The starting design is an antibody Fv that sits against a DUF4325 domain-containing protein from Pseudomonadota, covering part of the target's N-terminal region and a nearby helix.

Target sequence: MYQIKIAKDFSRTPGGRHKRLGPASGEEFRDVLVQTLKMHPNENIEIIFDGAEGYGSSFLEEAFGGLVRLNLFPDNIIRDRLILTANSPDFETYVSETKQYIRDAISRKSIRR

Starting design: VH: QVQLVQSGAEVKKPGSSVKVSCKASGGIVSNYIISWVRQAPGQGLEWMGWIFSKPDVENYAQKFQGRVIITADESSNTAYMELNSLKSEDTAVYYCAKLREDDDSSSSNLFSKALDIWGQGTMVTVSS VL: DIVLTQTPLSLPVSLGDQASISCRSSQSGLPENPAERIHWYLQKPGQSPKLLIYKASNRASGVPDRFSGSGSGTDFTLKISRVEAEDLGVYFCSQSLPLFRQTFGAGTKLELK

Structure prediction before any mutation:
């Protein structure tokens, strides 16, 4: 299993939704997710949320909901191979929120066809 | 010990393309992330992009997106960098280099790697 | 965009001198273990760059122990305890960024007085 710890490998202070709004954006982390999935096509990818100062909803939605919207990977790959982890209770709500953004983005694709 | 040997110097006209080769010996090119870095005369180092072949994946610096194509050919054990729509500002020495394999770090990741083996460089001159 | 500022840009020395070169990162919101992203290269006249120090303080293979690196946060230093003729050239610091991206300082030219 390949691991990414957001606070270690990306930023302790994730930014807003878009690259134009500042550094460490949701769009930038989405690019990291795309690249990681491409480089590890037969591996689960664990995303560890602990250690950051916090996450904005727009960051999480763009990084993970945006990943679904790009339509570069089958929905089951995104849903099943990204393992979202919170080791501290302080970060469990971010994981739950992110899973909901993934589910919502998948659901919207089915409706919009 | 792996070595990277690059193709020879080239003189090009503005608007043309150049394709620089980087042949690995003492190692297999598809086992490495091969990066390309250029250095304009009297200037510093500028990262351009990289390729990895297991699976076939590449990444480019924003400045070069749309003009650069980085590829690798496992059968010839060679990586390539092609730069299109050349301008005089593209006159530089172009280097290939491999990322260091990170086997004993506490870092788990794609982000903490130095360029440990460099090719000899390829001078590309763009002039009328 | 992350900028690495090296000082000095030119460092005249006599053989046997101690030399010290500084590299400062403009990165805000530092990740955990920021030193792991900092590397040093030496480019001797007419040669390609060669790795000297990786992850701030680790000497690459074949690098003499007169070279040492240190630093934390955004401030990093390369030291040469006794400069030899073979040490002359341009020293670059670099920072590894997400997606195996690299950025380089402008270089410090170590040259004879």
């Amino acid at each position: 299993m390949y691991q990414i710890k957001i606070a270690k490998d990306f930023s302790r202070t994730p930014g807003g939704r878009h690259k134009r709004l500042g550094p460490a954006s949701g769009e930038e982390f989405r690019d990291v997710l795309v690249q990681t999935l491409k480089m590890h096509p037969n591996e689960n990818i664990e995303i560890i949320f602990d250690g950051a100062e916090g996450y904005g909803s727009s960051f999480l939605e763009e990084a993970f909901g945006g990943l679904v919207r790009l339509n570069l990977f089958p929905d089951n790959i995104i849903r099943d191979r990204l393992i979202l982890t919170a080791n501290s209770p302080d970060f469990e709500t971010y994981v739950s929120e992110t899973k909901q953004y993934i589910r919502d983005a998948i659901s919207r694709k089915s409706i919009r066809r | 010990q792996v070595q990277l040997v690059q193709s020879g110097a080239e003189v090009k006209k503005p608007g043309s393309s150049v394709k620089v080769s980087c042949k690995a010996s003492g190692g297999i090119v598809s086992n490495y992330i091969i990066s390309w870095v250029r250095q304009a005369p009297g200037q510093g180092l500028e990262w351009m992009g990289w390729i990895f072949s297991k699976p076939d994946v590449e990444n480019y610096a924003q400045k070069f997106q749309g003009r650069v194509i980085i590829t690798a050919d496992e059968s010839s054990n060679t990586a390539y960098m092609e730069l299109n729509s050349l301008k005089s500002e593209d006159t530089a020495v172009y280097y290939c280099a491999k990322l260091r394999e990170d086997d004993d770090s506490s870092s788990s990741n794609l982000f903490s790697k130095a360029l440990d083996i460099w090719g000899q460089g390829t001078m590309v001159t763009v002039s009328s | 965009d992350i900028v690495l500022t090296q000082t000095p840009l030119s460092l005249p020395v006599s053989l046997g001198d101690q030399a010290s070169i500084s590299c400062r990162s403009s990165q805000s919101g530092l990740p955990e273990n920021p030193a792991e992203r900092i590397h040093w290269y030496l480019q001797k006249p007419g040669q390609s760059p060669k790795l000297l120090i990786y992850k701030a303080s680790n000497r690459a293979s074949g690098v003499p122990d007169r070279f040492s690196g240190s630093g934390s946060g955004t401030d990093f230093t390369l030291k040469i305890s006794r400069v030899e003729a073979e040490d002359l050239g341009v020293y670059f610091c670099s920072q590894s960024l997400p997606l195996f991206r690299q950025t380089f300082g402008a270089g410090t030219k170590l040259e004879l007085k």

Every structure and every effect on binding here comes from a computer prediction, with nothing measured. Binder residues are marked HC (heavy chain) or LC (light chain), and unmarked residues belong to the target. Numbering runs sequentially along each chain rather than following an antibody scheme.

CDR-H2 and CDR-L3 meet the helix. HC Trp50, HC Phe52, HC Pro55, HC Val57 and LC Phe100 gather around Met39, HC Asn59 hydrogen-bonds to Gln35, and LC Leu99 lies alongside. CDR-H3 reaches Tyr2, Asp9 and Val32, while CDR-L1 faces a basic patch of Lys5, Lys8 and Arg12. Each step edits the parent sequence, meaning the best design so far.

## Step 1: HC S108N+F111N

Variant HC S108N+F111N is predicted to be strongly affinity-lowering. In the parent sequence, HC Ser108 grazes Gln3, Lys8 and Asp9, and HC Phe111 rests against Asp9 and Val32. With asparagine at both positions, the binder cannot be placed reliably. Either enlarging the serine or making the ring's position polar could be responsible, and neither edit is kept.

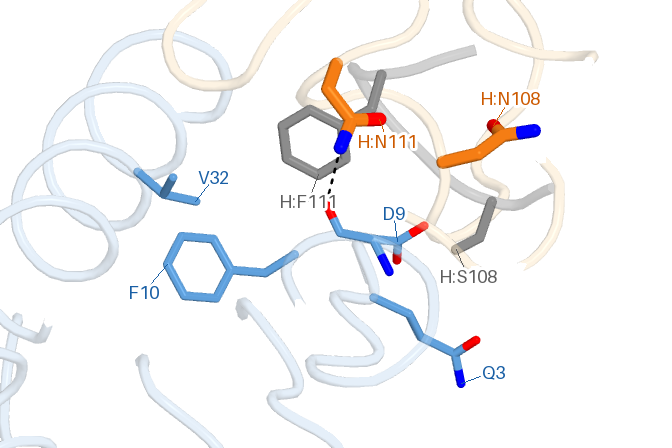
HC S108N+F111N beside Gln3, Asp9, Phe10 and Val32, with old side chains in gray, new ones in orange and target residues in blue. Dashes in these pictures mark polar contacts in a single prediction; the text counts only contacts that most of the models share.

## Step 2: LC R37Q+L99I

LC R37Q+L99I makes predicted binding much weaker. LC Arg37 donates a hydrogen bond to the backbone of Lys8, and LC Leu99 lies on Asp31, Val32 and Gln35. Glutamine has less reach and no charge, while isoleucine branches closer to the backbone. Either might spoil the fit, but the variant's pose is too uncertain to tell. The parent sequence stands.

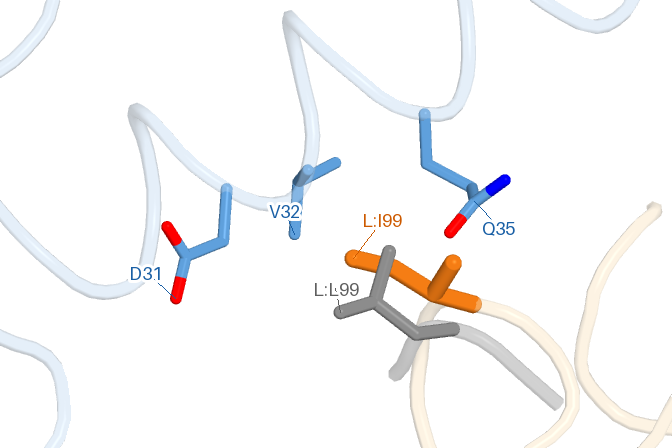
LC L99I near Asp31, Val32 and Gln35, with the variant overlaid on the parent's pose.

## Step 3: LC P31A+L99Y

LC P31A+L99Y is expected to weaken affinity for the target. LC Pro31 only brushes Ala7, Lys8 and Arg12, though its ring may help shape the loop. Tyrosine may also be too bulky for the spot LC Leu99 occupies on the helix. No dependable pose emerges to check either idea, and both edits are dropped.

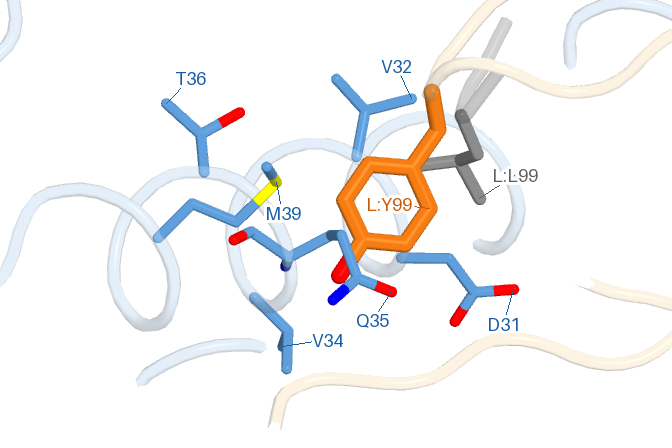
LC L99Y superimposed on the parent's pose, beside Asp31, Val32, Gln35 and Met39.

## Step 4: HC S106G+N109F

Carrying HC S106G+N109F, the binder forms a weaker modelled interaction than the parent sequence does. HC Ser106 has no lasting target contact, whereas HC Asn109 hydrogen-bonds to Asp9. The new contacts are uncertain, but a phenylalanine side chain cannot make such a bond, and glycine may loosen the loop. Neither edit carries forward.

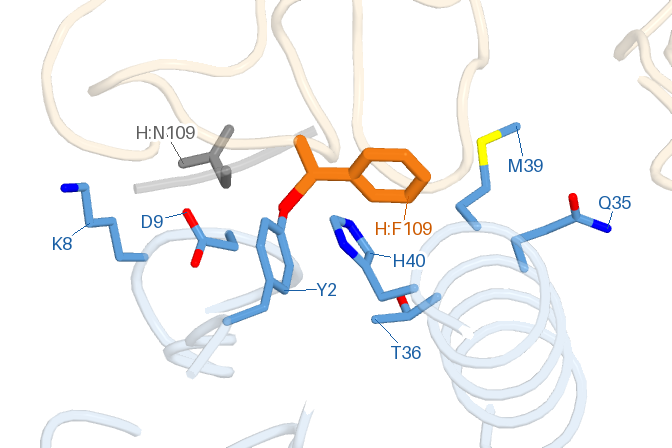
HC N109F with target residues including Tyr2, Asp9, Thr36 and Met39.

## Step 5: HC S107D+A114G

HC S107D+A114G gives a better binder, by prediction. Neither original residue touches the target consistently. Afterward, HC Asp107 just reaches Lys8, a suitable neighbor for a negative charge, and HC Gly114 still makes no regular contact.

More happens elsewhere in the loop. HC Ser108 gains a hydrogen bond to Asp9, and HC Asn109 settles against Tyr2, bonding to it through the binder's backbone. Meanwhile, packing is lost between HC Phe52 and Met39, HC Leu110 and Tyr2, and HC Phe111 and Val32. CDR-H3 seems to reseat itself, though neither edit can take sole credit. Both enter the parent sequence.

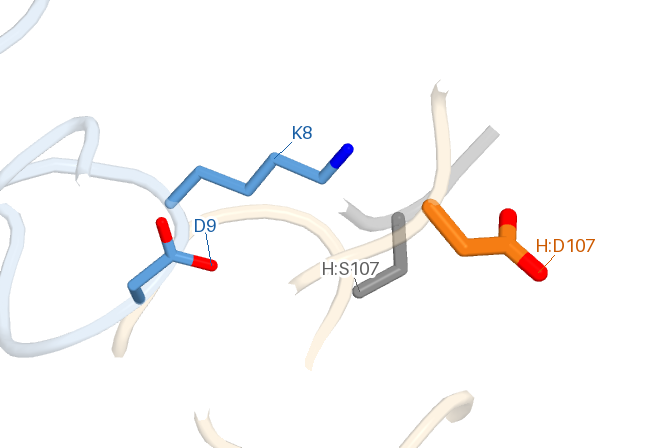
HC S107D next to Lys8 and Asp9.

## Step 6: LC E32R

The LC E32R variant's affinity is estimated to be far lower than that of the parent sequence. LC Glu32 forms a salt bridge with Lys5, shares a backbone-to-backbone hydrogen bond with Ala7, and nestles among Ala7, Lys8 and Arg12. Arginine brings positive charge to this already positive patch. Repulsion is a likely explanation, although the variant has no trustworthy pose. The glutamate stays.

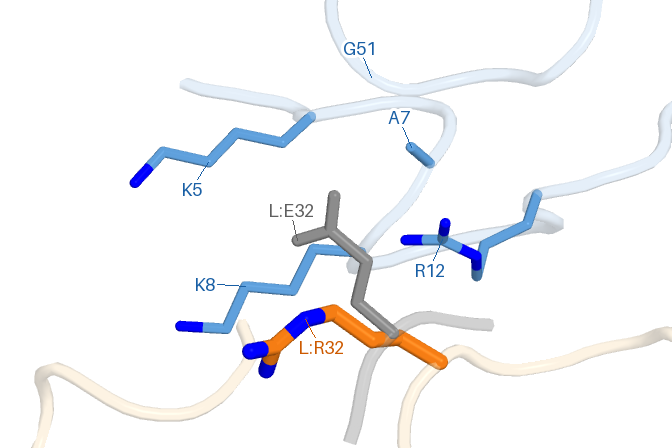
LC E32R among Lys5, Ala7, Lys8 and Arg12.

## Step 7: LC L30Q+E32S

Variant LC L30Q+E32S is computed to be sharply affinity-lowering. In the parent sequence, LC Leu30 pairs its backbone with that of Arg12, and LC Glu32 engages Lys5. The variant's placement is unresolved. Serine cannot form the salt bridge, so merely removing the charge may be costly, though the glutamine could contribute too. Both edits are discarded.

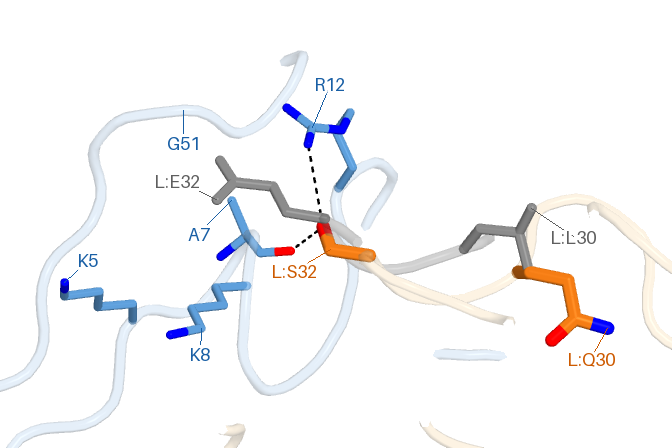
LC L30Q+E32S beside Lys5, Ala7, Lys8 and Arg12.

## Step 8: LC G29S

LC G29S makes modelled binding stronger. LC Gly29 offers only a backbone hydrogen bond to Ser11. Serine hydrogen-bonds to Ser11 and Thr13, bonds to the backbone of Thr13 as well, and leans against Pro23. A small hydroxyl group, able both to donate and to accept hydrogen bonds, appears well matched to this polar target loop. The edit stands alone, so it earns the credit, and it joins the parent sequence.

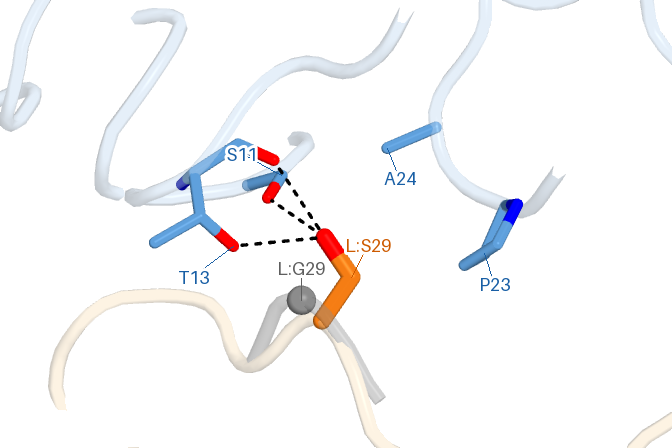
LC G29S with Ser11, Thr13, Pro23 and Ala24.

## Step 9: HC D107I+S108D

HC D107I+S108D weakens predicted affinity for the target. HC Asp107 has no persistent contact in the current parent sequence, while HC Ser108 hydrogen-bonds to Asp9. Both replacements merely skim Lys8, and that bond disappears. Moving the negative charge next to Asp9 is plausibly unfavorable, although the isoleucine may share the blame. The pair is set aside.

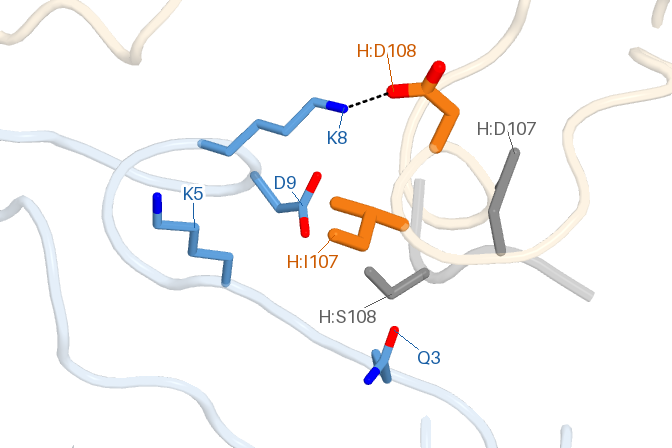
HC D107I+S108D near Gln3, Lys5, Lys8 and Asp9, with the parent overlaid on the variant's pose.

## Step 10: HC W50F + LC P31L

With HC W50F + LC P31L, the binder's computed interaction is much weaker than that of the parent sequence. HC Trp50 spans Gln35 and Met39, but the smaller phenylalanine keeps only Gln35. LC Pro31 lightly touches Ala7, Lys8, Phe10, Ser11 and Arg12, and leucine retains just Phe10 and Arg12.

Nearby, LC Ser29 loses its hydrogen bonds to Ser11 and Thr13, which suggests that the proline helps hold CDR-L1 in position. The effects of the edits cannot be separated, and neither is kept.

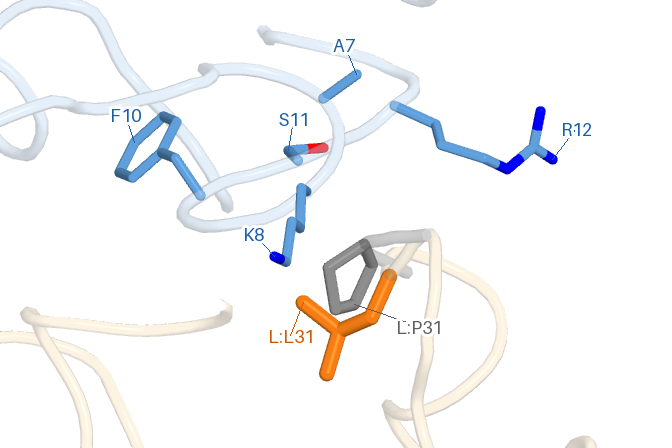
LC P31L beside Ala7, Lys8, Phe10, Ser11 and Arg12.

## Step 11: HC P55Y + LC E32S

HC P55Y + LC E32S yields a far worse binder in the prediction. HC Pro55 fits against Met39 and Pro41, where tyrosine would need more room, and serine again removes the charge that pairs LC Glu32 with Lys5. No clear pose is found. Every variant lacking that glutamate has fared badly, which points to its importance without clearing the tyrosine. The parent sequence is unchanged.

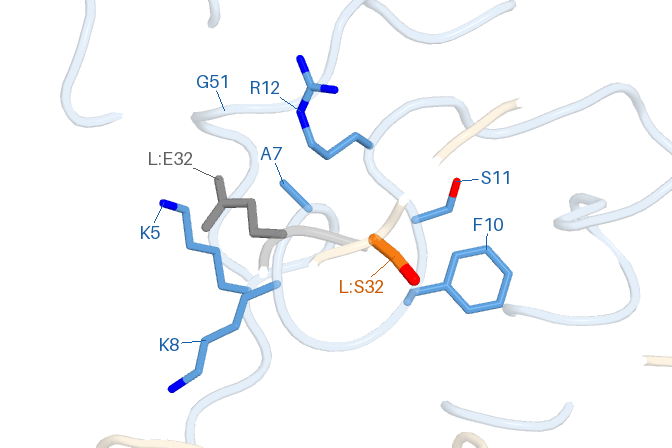
LC E32S placed on the parent's pose, near Lys5, Ala7, Lys8 and Arg12.

## Step 12: HC S108Y

The HC S108Y variant's estimated affinity is lower than that of the parent sequence. Tyrosine gives up the serine's hydrogen bond to Asp9 and spreads across Gln3, Lys5, Lys8 and Asp9. LC Glu36 also picks up a salt bridge with Lys8. On this polar surface, broader contact apparently fails to make up for a small, well-placed hydroxyl, so the serine remains.

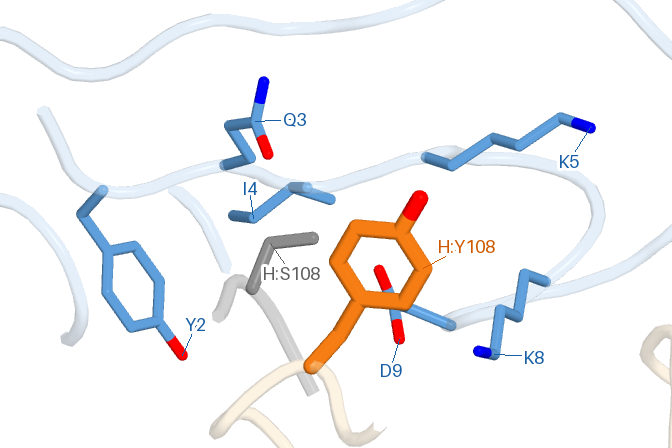
HC S108Y with target residues including Gln3, Lys5, Lys8 and Asp9.

## Step 13: HC L110G+F111L

Variant HC L110G+F111L is predicted to lower affinity greatly. By now HC Leu110 sits against Ile4, Asp9 and Val32, while HC Phe111 lies only on Asp9. Glycine strips away the side chain covering the hydrophobic Ile4 and Val32, a plausible cause of the drop. The accompanying edit and an uncertain pose leave that unproven, and neither edit is retained.

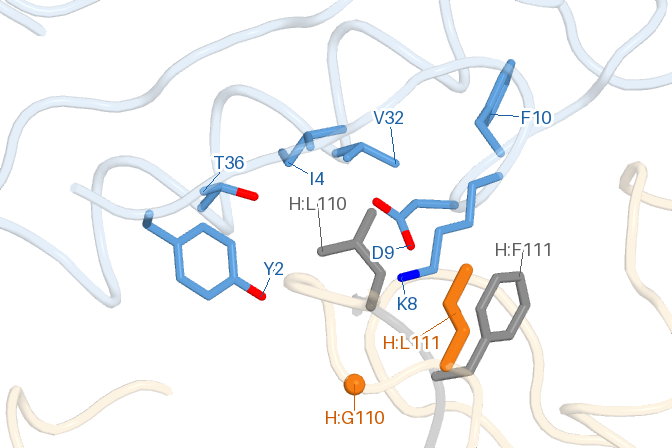
HC L110G+F111L overlaid on the parent's pose, near Tyr2, Ile4, Asp9 and Val32.

## Step 14: HC F52L+F111G

HC F52L+F111G is expected to make binding stronger. HC Leu52 grazes Met39 just as the phenylalanine does, and HC Gly111 gives up the ring's contact with Asp9 without replacing it. The contacts do not explain the gain, and either edit could supply it.

The HC Phe111 ring is evidently dispensable in this setting, which shifts suspicion toward HC S108N in step 1 and HC L110G in step 13. Both new edits pass into the parent sequence.

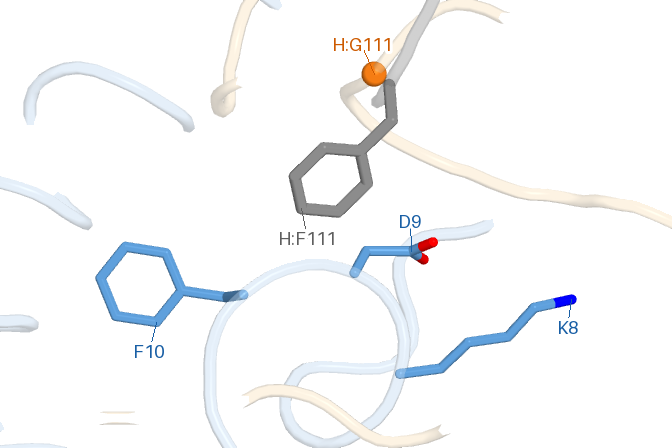
HC F111G beside Lys8, Asp9 and Phe10.

## Step 15: HC N109H

HC N109H reduces computed affinity for the target. HC Asn109 makes backbone hydrogen bonds to Tyr2 and Asp9, whereas histidine has only glancing contact with them. The backbone atoms are chemically the same, so the bulkier side chain probably nudges the loop out of bonding position. The asparagine is kept.

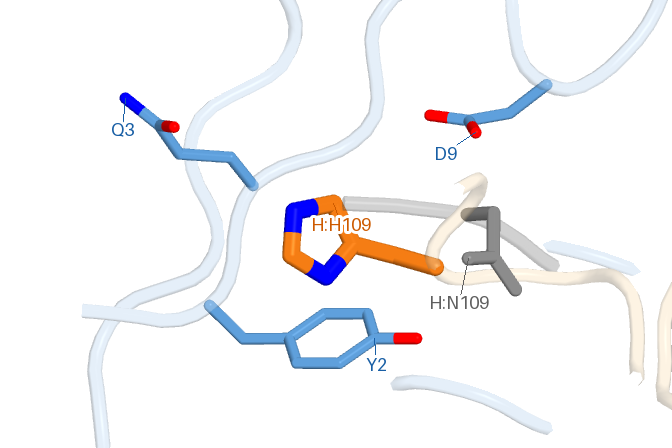
HC N109H next to Tyr2, Gln3 and Asp9.

## Step 16: HC D107W + LC L99T

Carrying HC D107W + LC L99T, the binder is predicted to hold the target far more weakly than the parent sequence does. HC Asp107 lightly touches Lys8, and LC Leu99 rests on Val32 and Gln35. Tryptophan trades charge for bulk, while threonine offers the helix less hydrophobic surface. Without a reliable pose either explanation remains possible, and both edits are dropped.

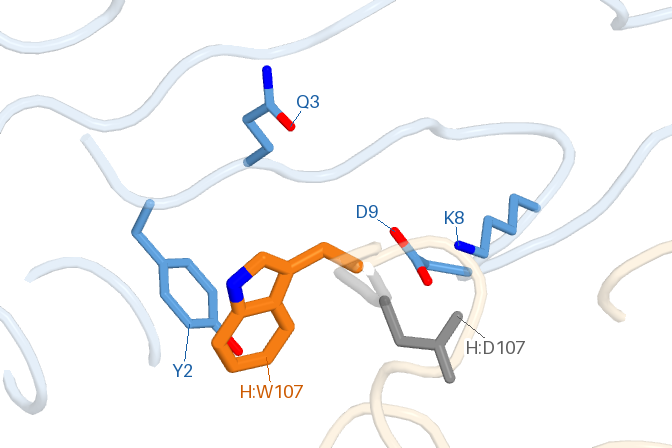
HC D107W superimposed on the parent's pose, beside Tyr2, Gln3, Lys8 and Asp9.

## What this target wants

The best design is the one from step 14, carrying HC F52L+S107D+F111G+A114G and LC G29S. Its predicted binding is far better than that of the starting design, and its interface is modelled with confidence.

Final design: VH: QVQLVQSGAEVKKPGSSVKVSCKASGGIVSNYIISWVRQAPGQGLEWMGWILSKPDVENYAQKFQGRVIITADESSNTAYMELNSLKSEDTAVYYCAKLREDDDSSDSNLGSKGLDIWGQGTMVTVSS VL: DIVLTQTPLSLPVSLGDQASISCRSSQSSLPENPAERIHWYLQKPGQSPKLLIYKASNRASGVPDRFSGSGSGTDFTLKISRVEAEDLGVYFCSQSLPLFRQTFGAGTKLELK

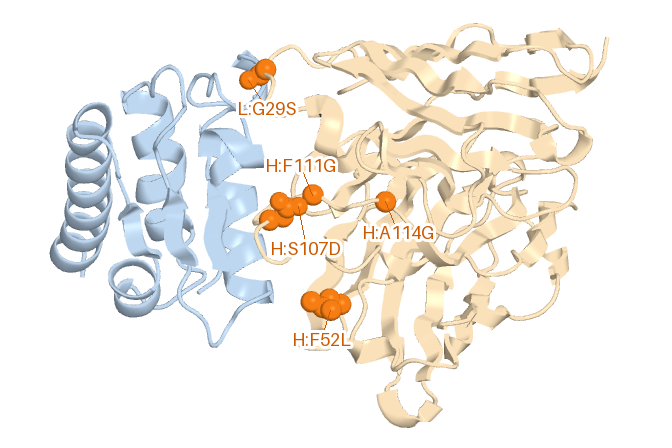
The whole final complex, with the target in pale blue, the binder in pale orange and side chains that differ from the start as orange spheres.

In CDR-L1, the predictions favor a negative charge facing the basic patch, as LC Glu32 provides for Lys5, and a small hydroxyl at LC Ser29 for Ser11 and Thr13. Single edits support both preferences. Around them, LC Leu30 pairs backbones with Arg12, and LC Arg37 bonds to the Lys8 backbone while forming a salt bridge with Asp9.

In CDR-H3, they favor compact polar residues followed by a hydrophobic one. HC Ser108 ends up bonded to the backbone of Gln3, HC Asn109 makes backbone bonds to Tyr2 and Asp9, and HC Leu110 covers Ile4 and Val32.

Along the helix, the favored design keeps HC Trp50, HC Pro55, HC Val57 and LC Phe100 as a nonpolar cluster around Met39, with LC Leu99 on Val32 and HC Asn59 bonded to Gln35. The evidence here is softer, because these positions are edited only in pairs or not at all.

The predictions argue against positive charge at LC position 32 and against larger side chains at HC positions 108 and 109. More tentatively, they discourage replacing LC Pro31 or LC Leu99, or trimming HC Trp50 or HC Leu110. On this target's polar surfaces, matched charges and well-placed hydrogen bonds appear to count for more than added bulk.